Designing a nanobody against esterase FUS5

The target is the esterase FUS5 from Apioideae, and the sequence used may be just one domain of it.

Target sequence: MKKSKVLCLHGGTSSAAHFKEQLQIWPSNVLEEMDLVFLDGPFLIDNIKVPTFRWYDTQDATKLDSTFNQSIAYIEETMAKLGPFDGVLGFSQGACIAAALPGMQAQH

The binder is a nanobody of 116 residues, with three variable loops, CDR1 to CDR3, on a supporting framework. Residues are numbered sequentially along each chain, not by an antibody scheme.

Starting design: QVQLQESGGGLVQPGGSLRLSCAASGDIDDILFIGWYRQSPGKQRELVATIFSSGKRYHVYSVKGRFTISRENAKNAWYLQMNSLKPEDTGVYYCHAMLLLSGRSWGQGTQVTVSS

Co-folded model of the target and the binder:
């Protein structure tokens, strides 16, 4: 049985590792049908004990559009190199990014 | 794995120019984008400019029109051309590579000082 390949985008102030833990509450039979690829956002959040990331800057309006578009470019290039993907699953900030991807829909 | 080495920093008067260079070695094809960051004393590192392997470029508002990020075509080197430098541009500038599957690499940094 061919697994669905899905790109997973964490929420704001979070990480690939954290999102992977969050998804473990899903039924195992659902998870077994999926090949999940988790990404950390490109922007490291400074001064945190555990590395955490974001996809775009919501605290500085002068950086919002630029960081958002940079995350789109990062994800598009990732998908081109690792694809094809069957879908994208985003949580919170990651869902906003997923909704903006060409030809993809957020799956949260 | 990717290793990064910056060069080109120095002391310059306000209004002057510098060109920073970043040379990469290792798994260059894994690089999705290169960014320049700067860190002023007592502050967090902040993004200055980004260039993707596709050629897409982004500059933060405070340097737009003054700084230009670019890539050397046939080589594994990237540049930050800094014109019309201001004292607030003073800081340590770092080259950063974002790699496939969330890998990251930082250079050691190069000091830029803009002072009368």
């Amino acid at each position: 049985m061919k697994k669905s390949k899905v790109l997973c985008l964490h929420g704001g102030t979070s990480s690939a590792a954290h999102f992977k833990e969050q998804l473990q509450i899903w039924p195992s039979n659902v998870l077994e049908e999926m090949d999940l690829v988790f990404l950390d956002g490109p922007f490291l959040i400074d001064n945190i004990k555990v590395p955490t990331f974001r996809w775009y800057d919501t605290q500085d309006a002068t950086k919002l559009d630029s960081t958002f578009n940079q995350s789109i470019a990062y994800i598009e290039e990732t998908m081109a190199k690792l694809g094809p993907f069957d879908g994208v699953l985003g949580f919170s900030q990651g869902a906003c990014i997923a909704a903006a991807l060409p030809g993809m829909q957020a799956q949260h | 794995q990717v290793q990064l080495q910056e060069s080109g920093g120095g002391l310059v008067q306000p209004g002057g120019s510098l060109r920073l260079s970043c040379a990469a070695s290792g798994d260059i094809d894994d690089i999705l984008f290169i960014g320049w960051y700067r860190q002023s004393p007592g502050k967090q590192r902040e993004l200055v400019a980004t260039i993707f392997s596709s050629g897409k470029r982004y500059h933060v508002y405070s340097v737009k029109g003054r700084f230009t990020i670019s890539r050397e075509n046939a080589k594994n080197a990237w540049y930050l051309q800094m014109n019309s430098l201001k004292p607030e541009d003073t800081g340590v500038y770092y080259c950063h590579a974002m790699l496939l599957l969330s890998g990251r690499s930082w250079g050691q940094g190069t000091q830029v000082t803009v002072s009368s």

The site centers on a helical stretch of the target from K63 to L82, which presents polar Q70, aromatic Y74, acidic E76 and E77, and basic K81. Beside it lie strand residues F38 and L39, a loop from D40 to F43, and F53. At the start, CDR1 and CDR2 mainly meet the helix, while CDR3 reaches across to the loop.

All structures here are computed, and the effect of each substitution is inferred from a model's rating of the interface, not measured. Each trial is made on the working design, the best so far, and compared with it.

Trial 1 is D29Y/S54D. In CDR1, D29 makes a backbone hydrogen bond to target K81, and in CDR2, S54 hydrogen bonds to target E77. The variant is predicted to bind much more weakly and is dropped. The model cannot place it reliably. Aspartate beside the acidic E77 probably brings repulsion, though D29Y may also contribute.

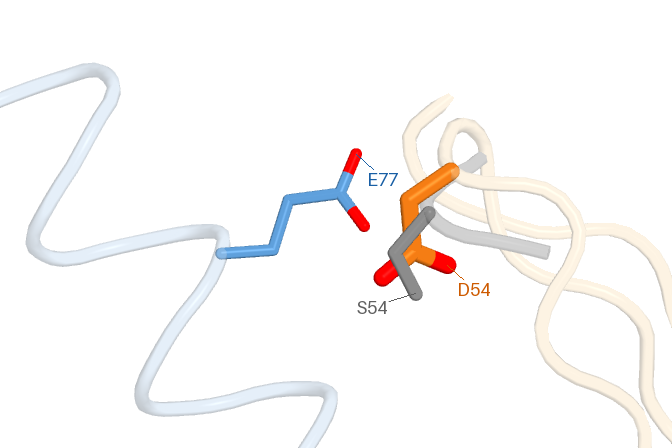
S54D beside target E77, with the old side chain gray, the new one orange and target residues blue, as in all the close-ups. Dashes in these pictures mark polar contacts in a single prediction; a bond that most other predictions lack is treated as absent in the text.

Trial 2, S53P/S54F, replaces both CDR2 serines that hydrogen bond to target E77. The result is a large predicted loss, with no dependable binding position. Neither new side chain can donate a hydrogen bond, and proline also lacks a backbone NH, so E77 would be left short of partners.

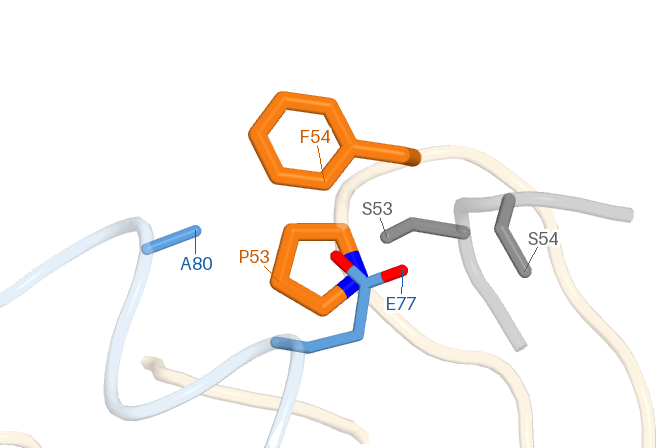
S53P and S54F near target E77 and A80.

Trial 3 is K56R/M98L. K56 in CDR2 forms a salt bridge with target E76, and M98 in CDR3 rests on target P42 and Y74. By the model, this variant is less likely to bind, and its placement is uncertain. Both substitutions keep the chemical class, so shape may matter: branched leucine might fit less well than flexible methionine, or arginine less well than lysine.

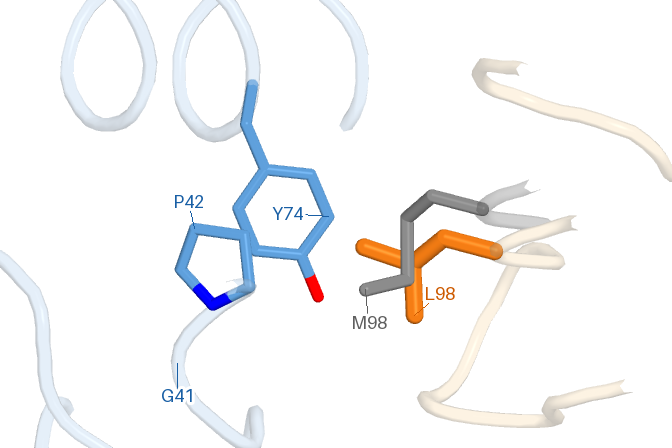
M98L with target G41, P42 and Y74.

Trial 4, D29L/L101I, alters D29, whose backbone bonds to target K81, and CDR3 residue L101, which leans on target L82. Predicted binding is far weaker, and no convincing complex emerges. Removing a negative charge near K81 could be costly, as could branching close to the CDR3 backbone, but the two cannot be separated.

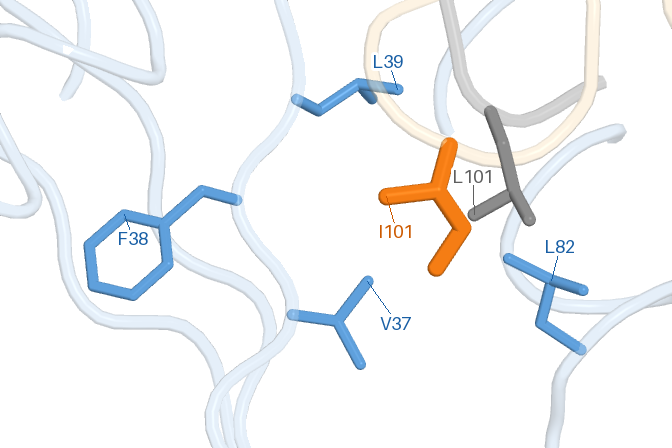
L101I among target V37, F38, L39 and L82.

Trial 5 is Y58R alone. This CDR2 tyrosine lies against target N69 and Q70. The variant is much less likely to bind, by the model, which finds no settled arrangement for it. In this sequence, the ring may provide a flat supporting surface that a flexible arginine does not replace.

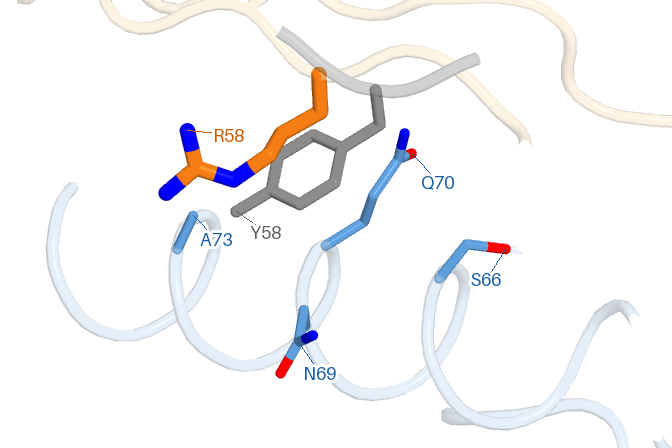
Y58R facing target S66, N69, Q70 and A73.

Trial 6 is R104N. In CDR3, R104 hydrogen bonds to the backbone of target G41 and P42 and lies against target F53. A large predicted loss follows, and the binder has no reliable position. Asparagine is probably too short to reach both the loop's carbonyl oxygens and the aromatic ring.

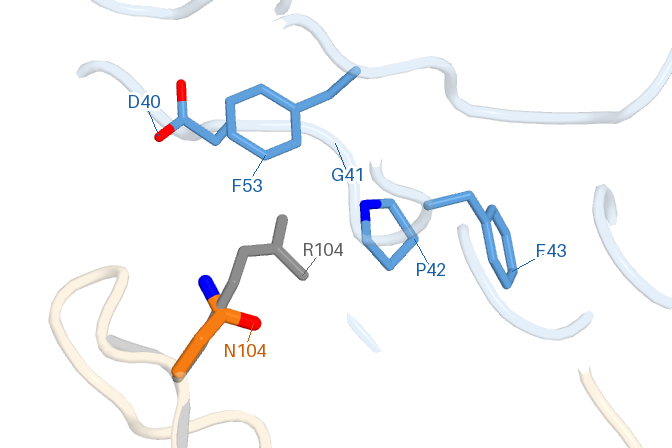
R104N, with the variant laid onto the earlier design's pose, near target G41, P42 and F53.

Trial 7, G103R, changes a CDR3 glycine that has no lasting contact with the target. The variant is predicted to bind more tightly and becomes the working design. Arginine makes no consistent contact either, so the contacts do not explain the gain. Replacing a flexible glycine may steady the loop between binder S102 and R104.

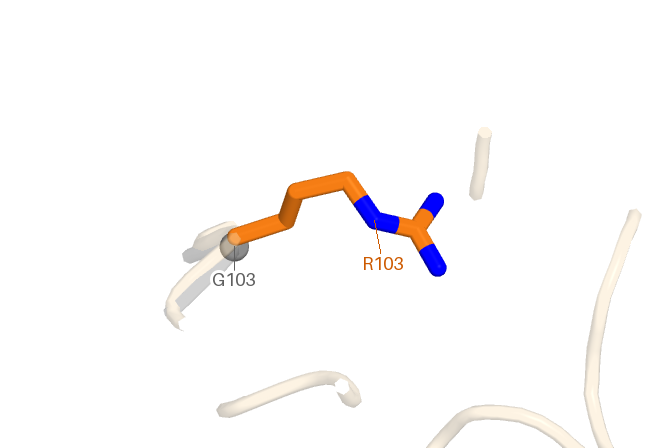
G103R, with no target residue close enough to be drawn.

Trial 8 applies Y58R to the design that now carries R103, again removing the ring from target N69 and Q70. Predicted binding is much weaker, and the complex is poorly defined. R103 evidently does not make up for the exchange.

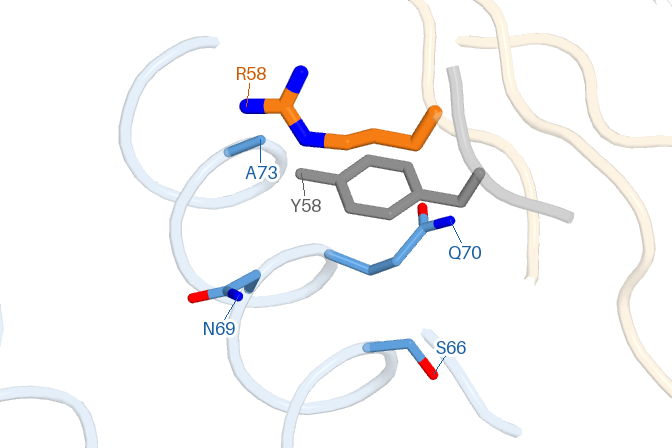
Y58R alongside target S66, N69, Q70 and A73.

Trial 9 is F33Y/Y58R. F33 in CDR1 touches target P42 and Y74, and Y58 touches target N69 and Q70. The pair gives a predicted gain, and both substitutions are carried forward. Y33 now rests on Y74 and R58 on N69. Binder L47 and T50 settle against target Q70, and framework residue E46 forms a salt bridge with target K63, as it did at the start. Binder F52, S53 and L100 lose contact with target Q70, E77 and L82, respectively.

The only difference from trial 8 is the hydroxyl at position 33, so F33Y makes the difference when R58 is present, perhaps by shifting how the binder sits. Whether R58 itself helps is unknown. A substitution's effect can depend on the rest of the sequence.

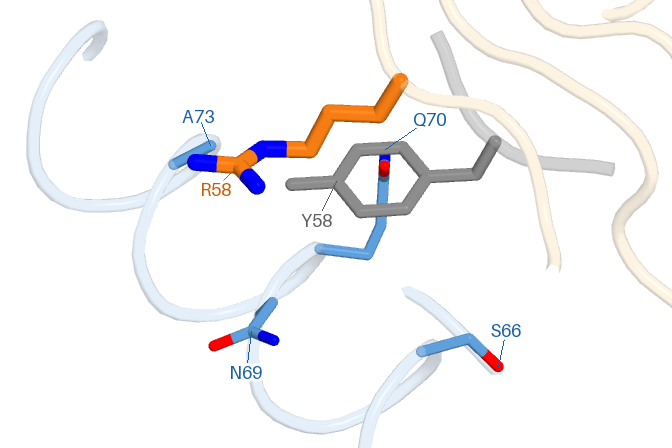
Y58R, made together with F33Y, near target S66, N69, Q70 and A73.

Trial 10, S54D/R104K, changes the serine bonded to target E77 and the arginine that spans target G41, P42 and F53. The model rates binding far less likely and offers no trustworthy placement. Aspartate again puts like charges together, while lysine keeps the positive charge but lacks arginine's flat, multiply hydrogen-bonding tip. Either could be responsible.

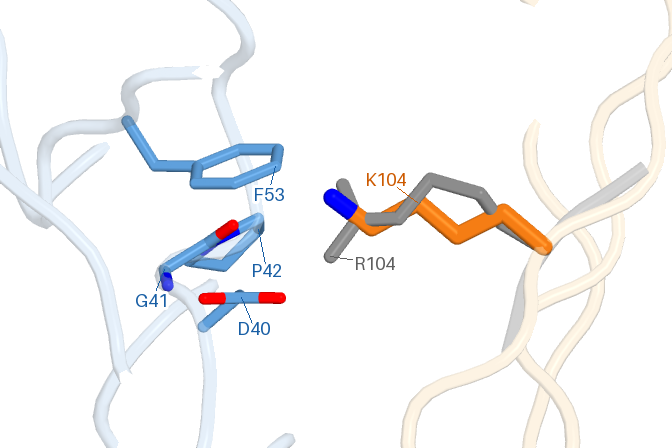
R104K, with the variant laid onto the earlier design's pose, beside target D40, G41, P42 and F53.

Trial 11 is Y33F/T50S. Y33 lies on target Y74, and T50 in CDR2 both touches and hydrogen bonds to target Q70. The variant is predicted to bind more weakly and is set aside. F33 touches P42 as well as Y74, and S50 keeps only the hydrogen bond. Binder F52 and L100 recover the contacts lost in trial 9, but S102 loses a hydrogen bond to target Y74 and R104 loses one to the P42 backbone. Restoring the F33 and R58 combination is a plausible cause, though it is not isolated here.

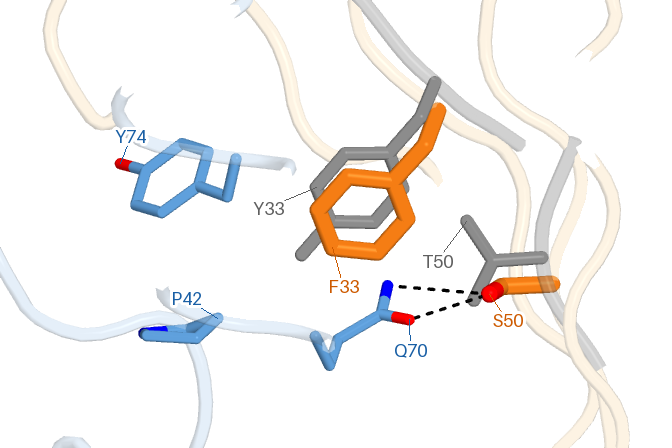
Y33F and T50S with target P42, Q70 and Y74.

Trial 12, Y33M/F52M, replaces two rings: Y33 on target Y74, and CDR2 residue F52 on target A73, Y74 and E77. The predicted loss is large, and the model cannot dock the variant with confidence. Methionine is hydrophobic but flexible, and probably covers this helix face less well than a rigid ring.

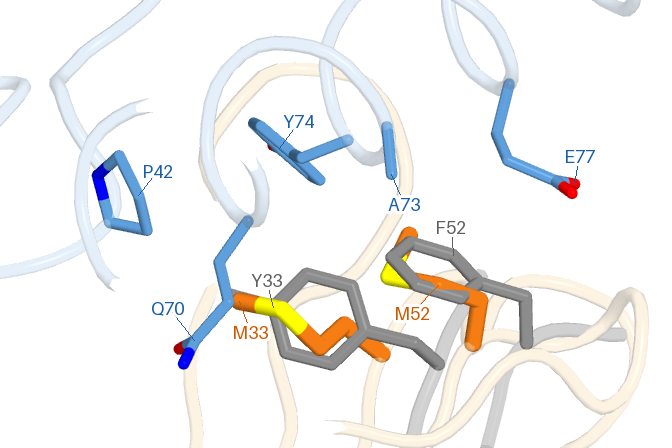
Y33M and F52M around target P42, Q70, A73, Y74 and E77.

Trial 13 is R58Y/R104Q. R58 touches target N69, and R104 holds the target loop and F53. Binding is predicted to be much weaker. Y58 now meets target S66, and Q104 only grazes P42. Binder D29, S53 and L100 regain earlier contacts, while L47 leaves target F43. The lost bonds to the loop are the likelier cause, given trial 6, although the tyrosine may share the blame.

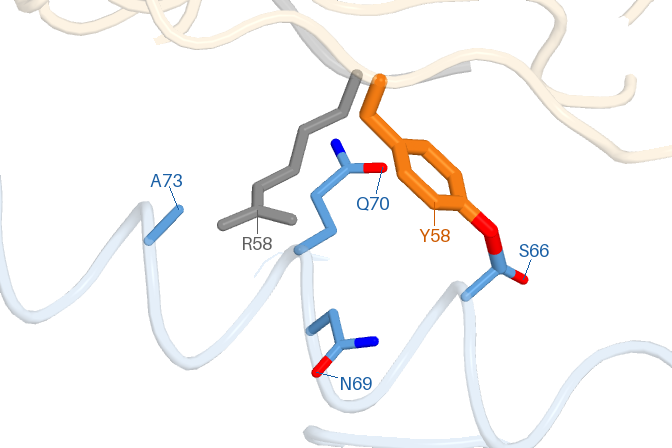
R58Y next to target S66, N69, Q70 and A73.

Trial 14, Y33R/K56S, changes the ring on target Y74 and the lysine paired with target E76. This variant is far less likely to bind, by the model, and its position is unresolved. It gives up a salt bridge and puts a charge into a largely nonpolar contact, and either could hurt.

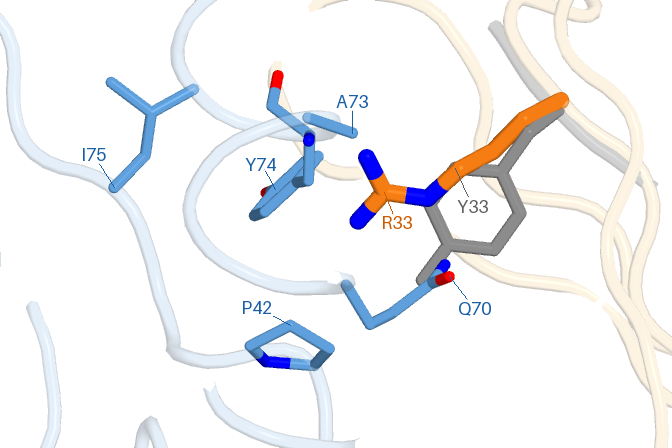
Y33R, with the variant laid onto the earlier design's pose, near target P42, Q70 and Y74.

Trial 15 is Y33F/L100I. Y33 rests on target Y74, and L100 in CDR3 lies along target K81. A large predicted loss results, with no credible docking. F33 is once more paired with R58, and isoleucine's branching may also disturb the CDR3 loop.

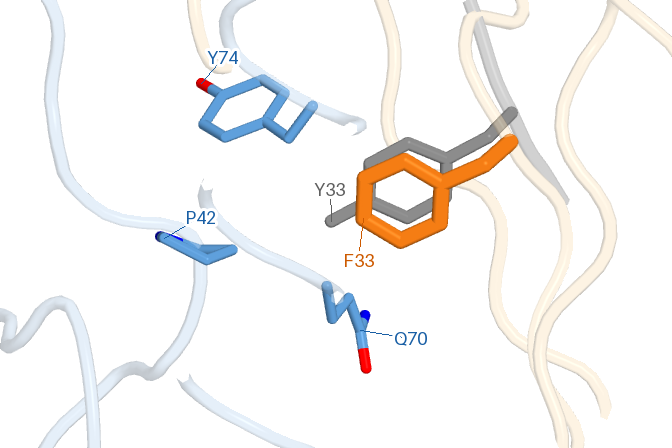
Y33F beside target P42, Q70 and Y74.

Trial 16 is T50S/S102N. T50 touches and bonds to target Q70. S102 in CDR3 sits against target D40 and hydrogen bonds to its backbone and to target Y74. The variant is predicted to bind more tightly and becomes the working design.

S50 keeps the bond to Q70. N102 gives up Y74 but bonds to the backbone of both target F38 and D40, and lies against L39 and D40. Binder F52, S53 and L100 regain target Q70, E77 and L82, while L101 leaves L82. Asparagine's longer amide, able to donate and accept hydrogen bonds, seems well suited to exposed backbone, but neither substitution is tested alone.

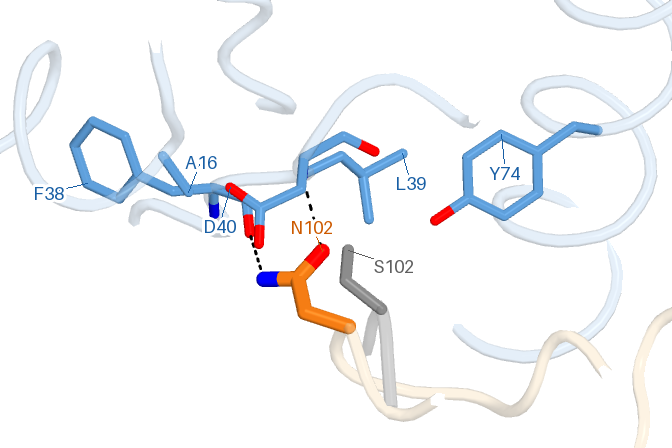
S102N with target F38, L39, D40 and Y74.

Trial 17, S54N/N102K, alters the serine bonded to target E77 and the asparagine bonded to the backbone of target F38 and D40. Predicted binding becomes much weaker, and no clear complex forms. Lysine is long and can only donate hydrogen bonds, so it probably cannot copy the amide's fit. Asparagine may also be too bulky at position 54.

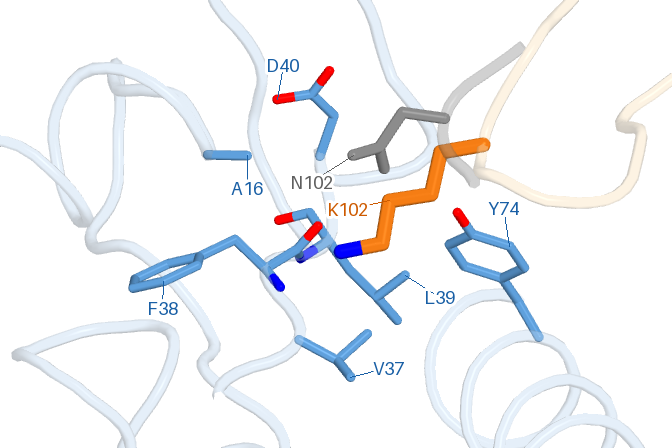
N102K, with the variant laid onto the earlier design's pose, near target F38, L39 and D40.

Trial 18 is L32Q. This CDR1 leucine nestles among target Y74, E77, T78 and K81. By the model, the variant is much less likely to bind. It adopts a different orientation, with Q32 hydrogen bonding to the backbone of target P42. The original patch apparently needs a nonpolar group, since even charged residues such as E77 and K81 offer hydrocarbon stems to lean on.

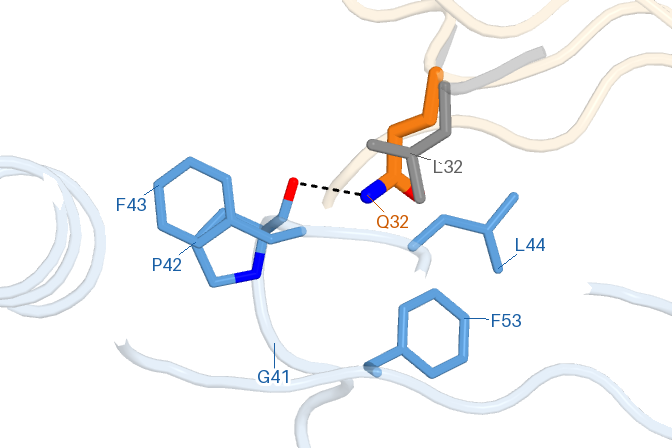
L32Q, with the old binder laid onto the new pose, near target G41, P42, F43, L44 and F53.

Trial 19, L32W/L100E, replaces that same leucine and L100, which touches target K81 and L82. The outcome is a large predicted loss, without a reliable structure for the complex. Tryptophan may be too large for the patch, and glutamate, although it could pair with K81, is a poor neighbor for L82.

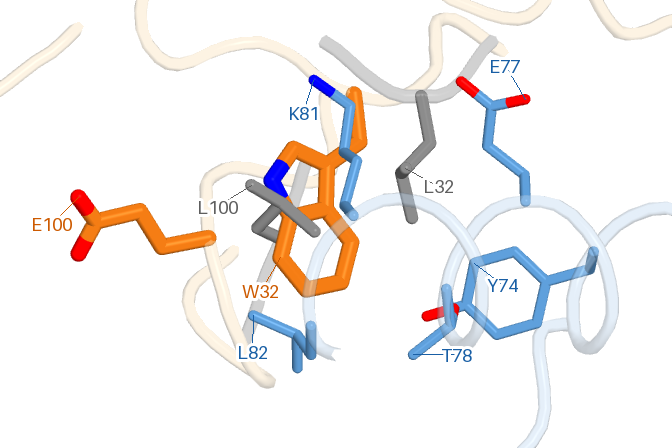
L32W and L100E against target Y74, E77, T78, K81 and L82.

The best design overall is that of trial 16, which carries F33Y/T50S/Y58R/S102N/G103R. It is predicted to bind much more tightly than the starting design, and the model is confident of its interface.

Final design: QVQLQESGGGLVQPGGSLRLSCAASGDIDDILYIGWYRQSPGKQRELVASIFSSGKRRHVYSVKGRFTISRENAKNAWYLQMNSLKPEDTGVYYCHAMLLLNRRSWGQGTQVTVSS

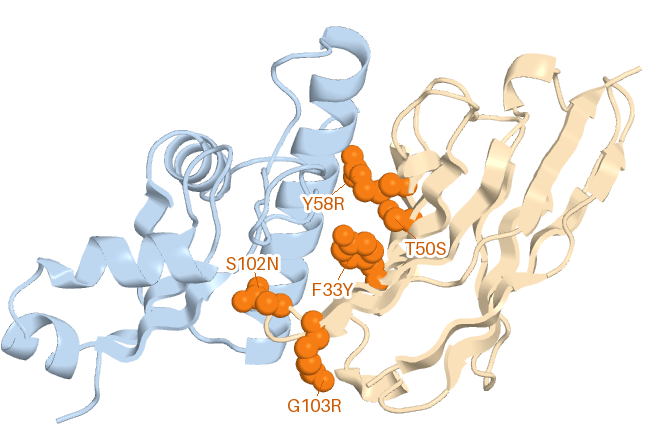
The whole final complex, with the target pale blue, the binder pale orange and the side chains that differ from the start as orange spheres.

The predictions favor a binder that covers the helix around target Y74 with nonpolar and aromatic side chains: leucine at 32, rings at 33 and 52, methionine at 98, and leucine at 100 toward target K81 and L82. When binder position 58 is arginine, they favor tyrosine over phenylalanine at 33. Small hydroxyl side chains suit the polar edge, with binder S50 meeting target Q70 and S53 and S54 meeting target E77. From the framework, E46 pairs with target K63 and L47 rests on target F43 and Q70.

Along the target's strand and loop, the predictions favor side chains that hydrogen bond to backbone: asparagine at binder position 102 and, especially, arginine at 104. Arginine at 103 is also favored, despite making no consistent contact.

They disfavor acidic or bulky residues facing target E77, a polar residue at binder position 32, loss of the rings on target Y74, and shorter replacements for binder R104. The evidence is firmest for positions 32 and 104, where single substitutions give large predicted losses. Most other preferences come from paired substitutions and are more tentative.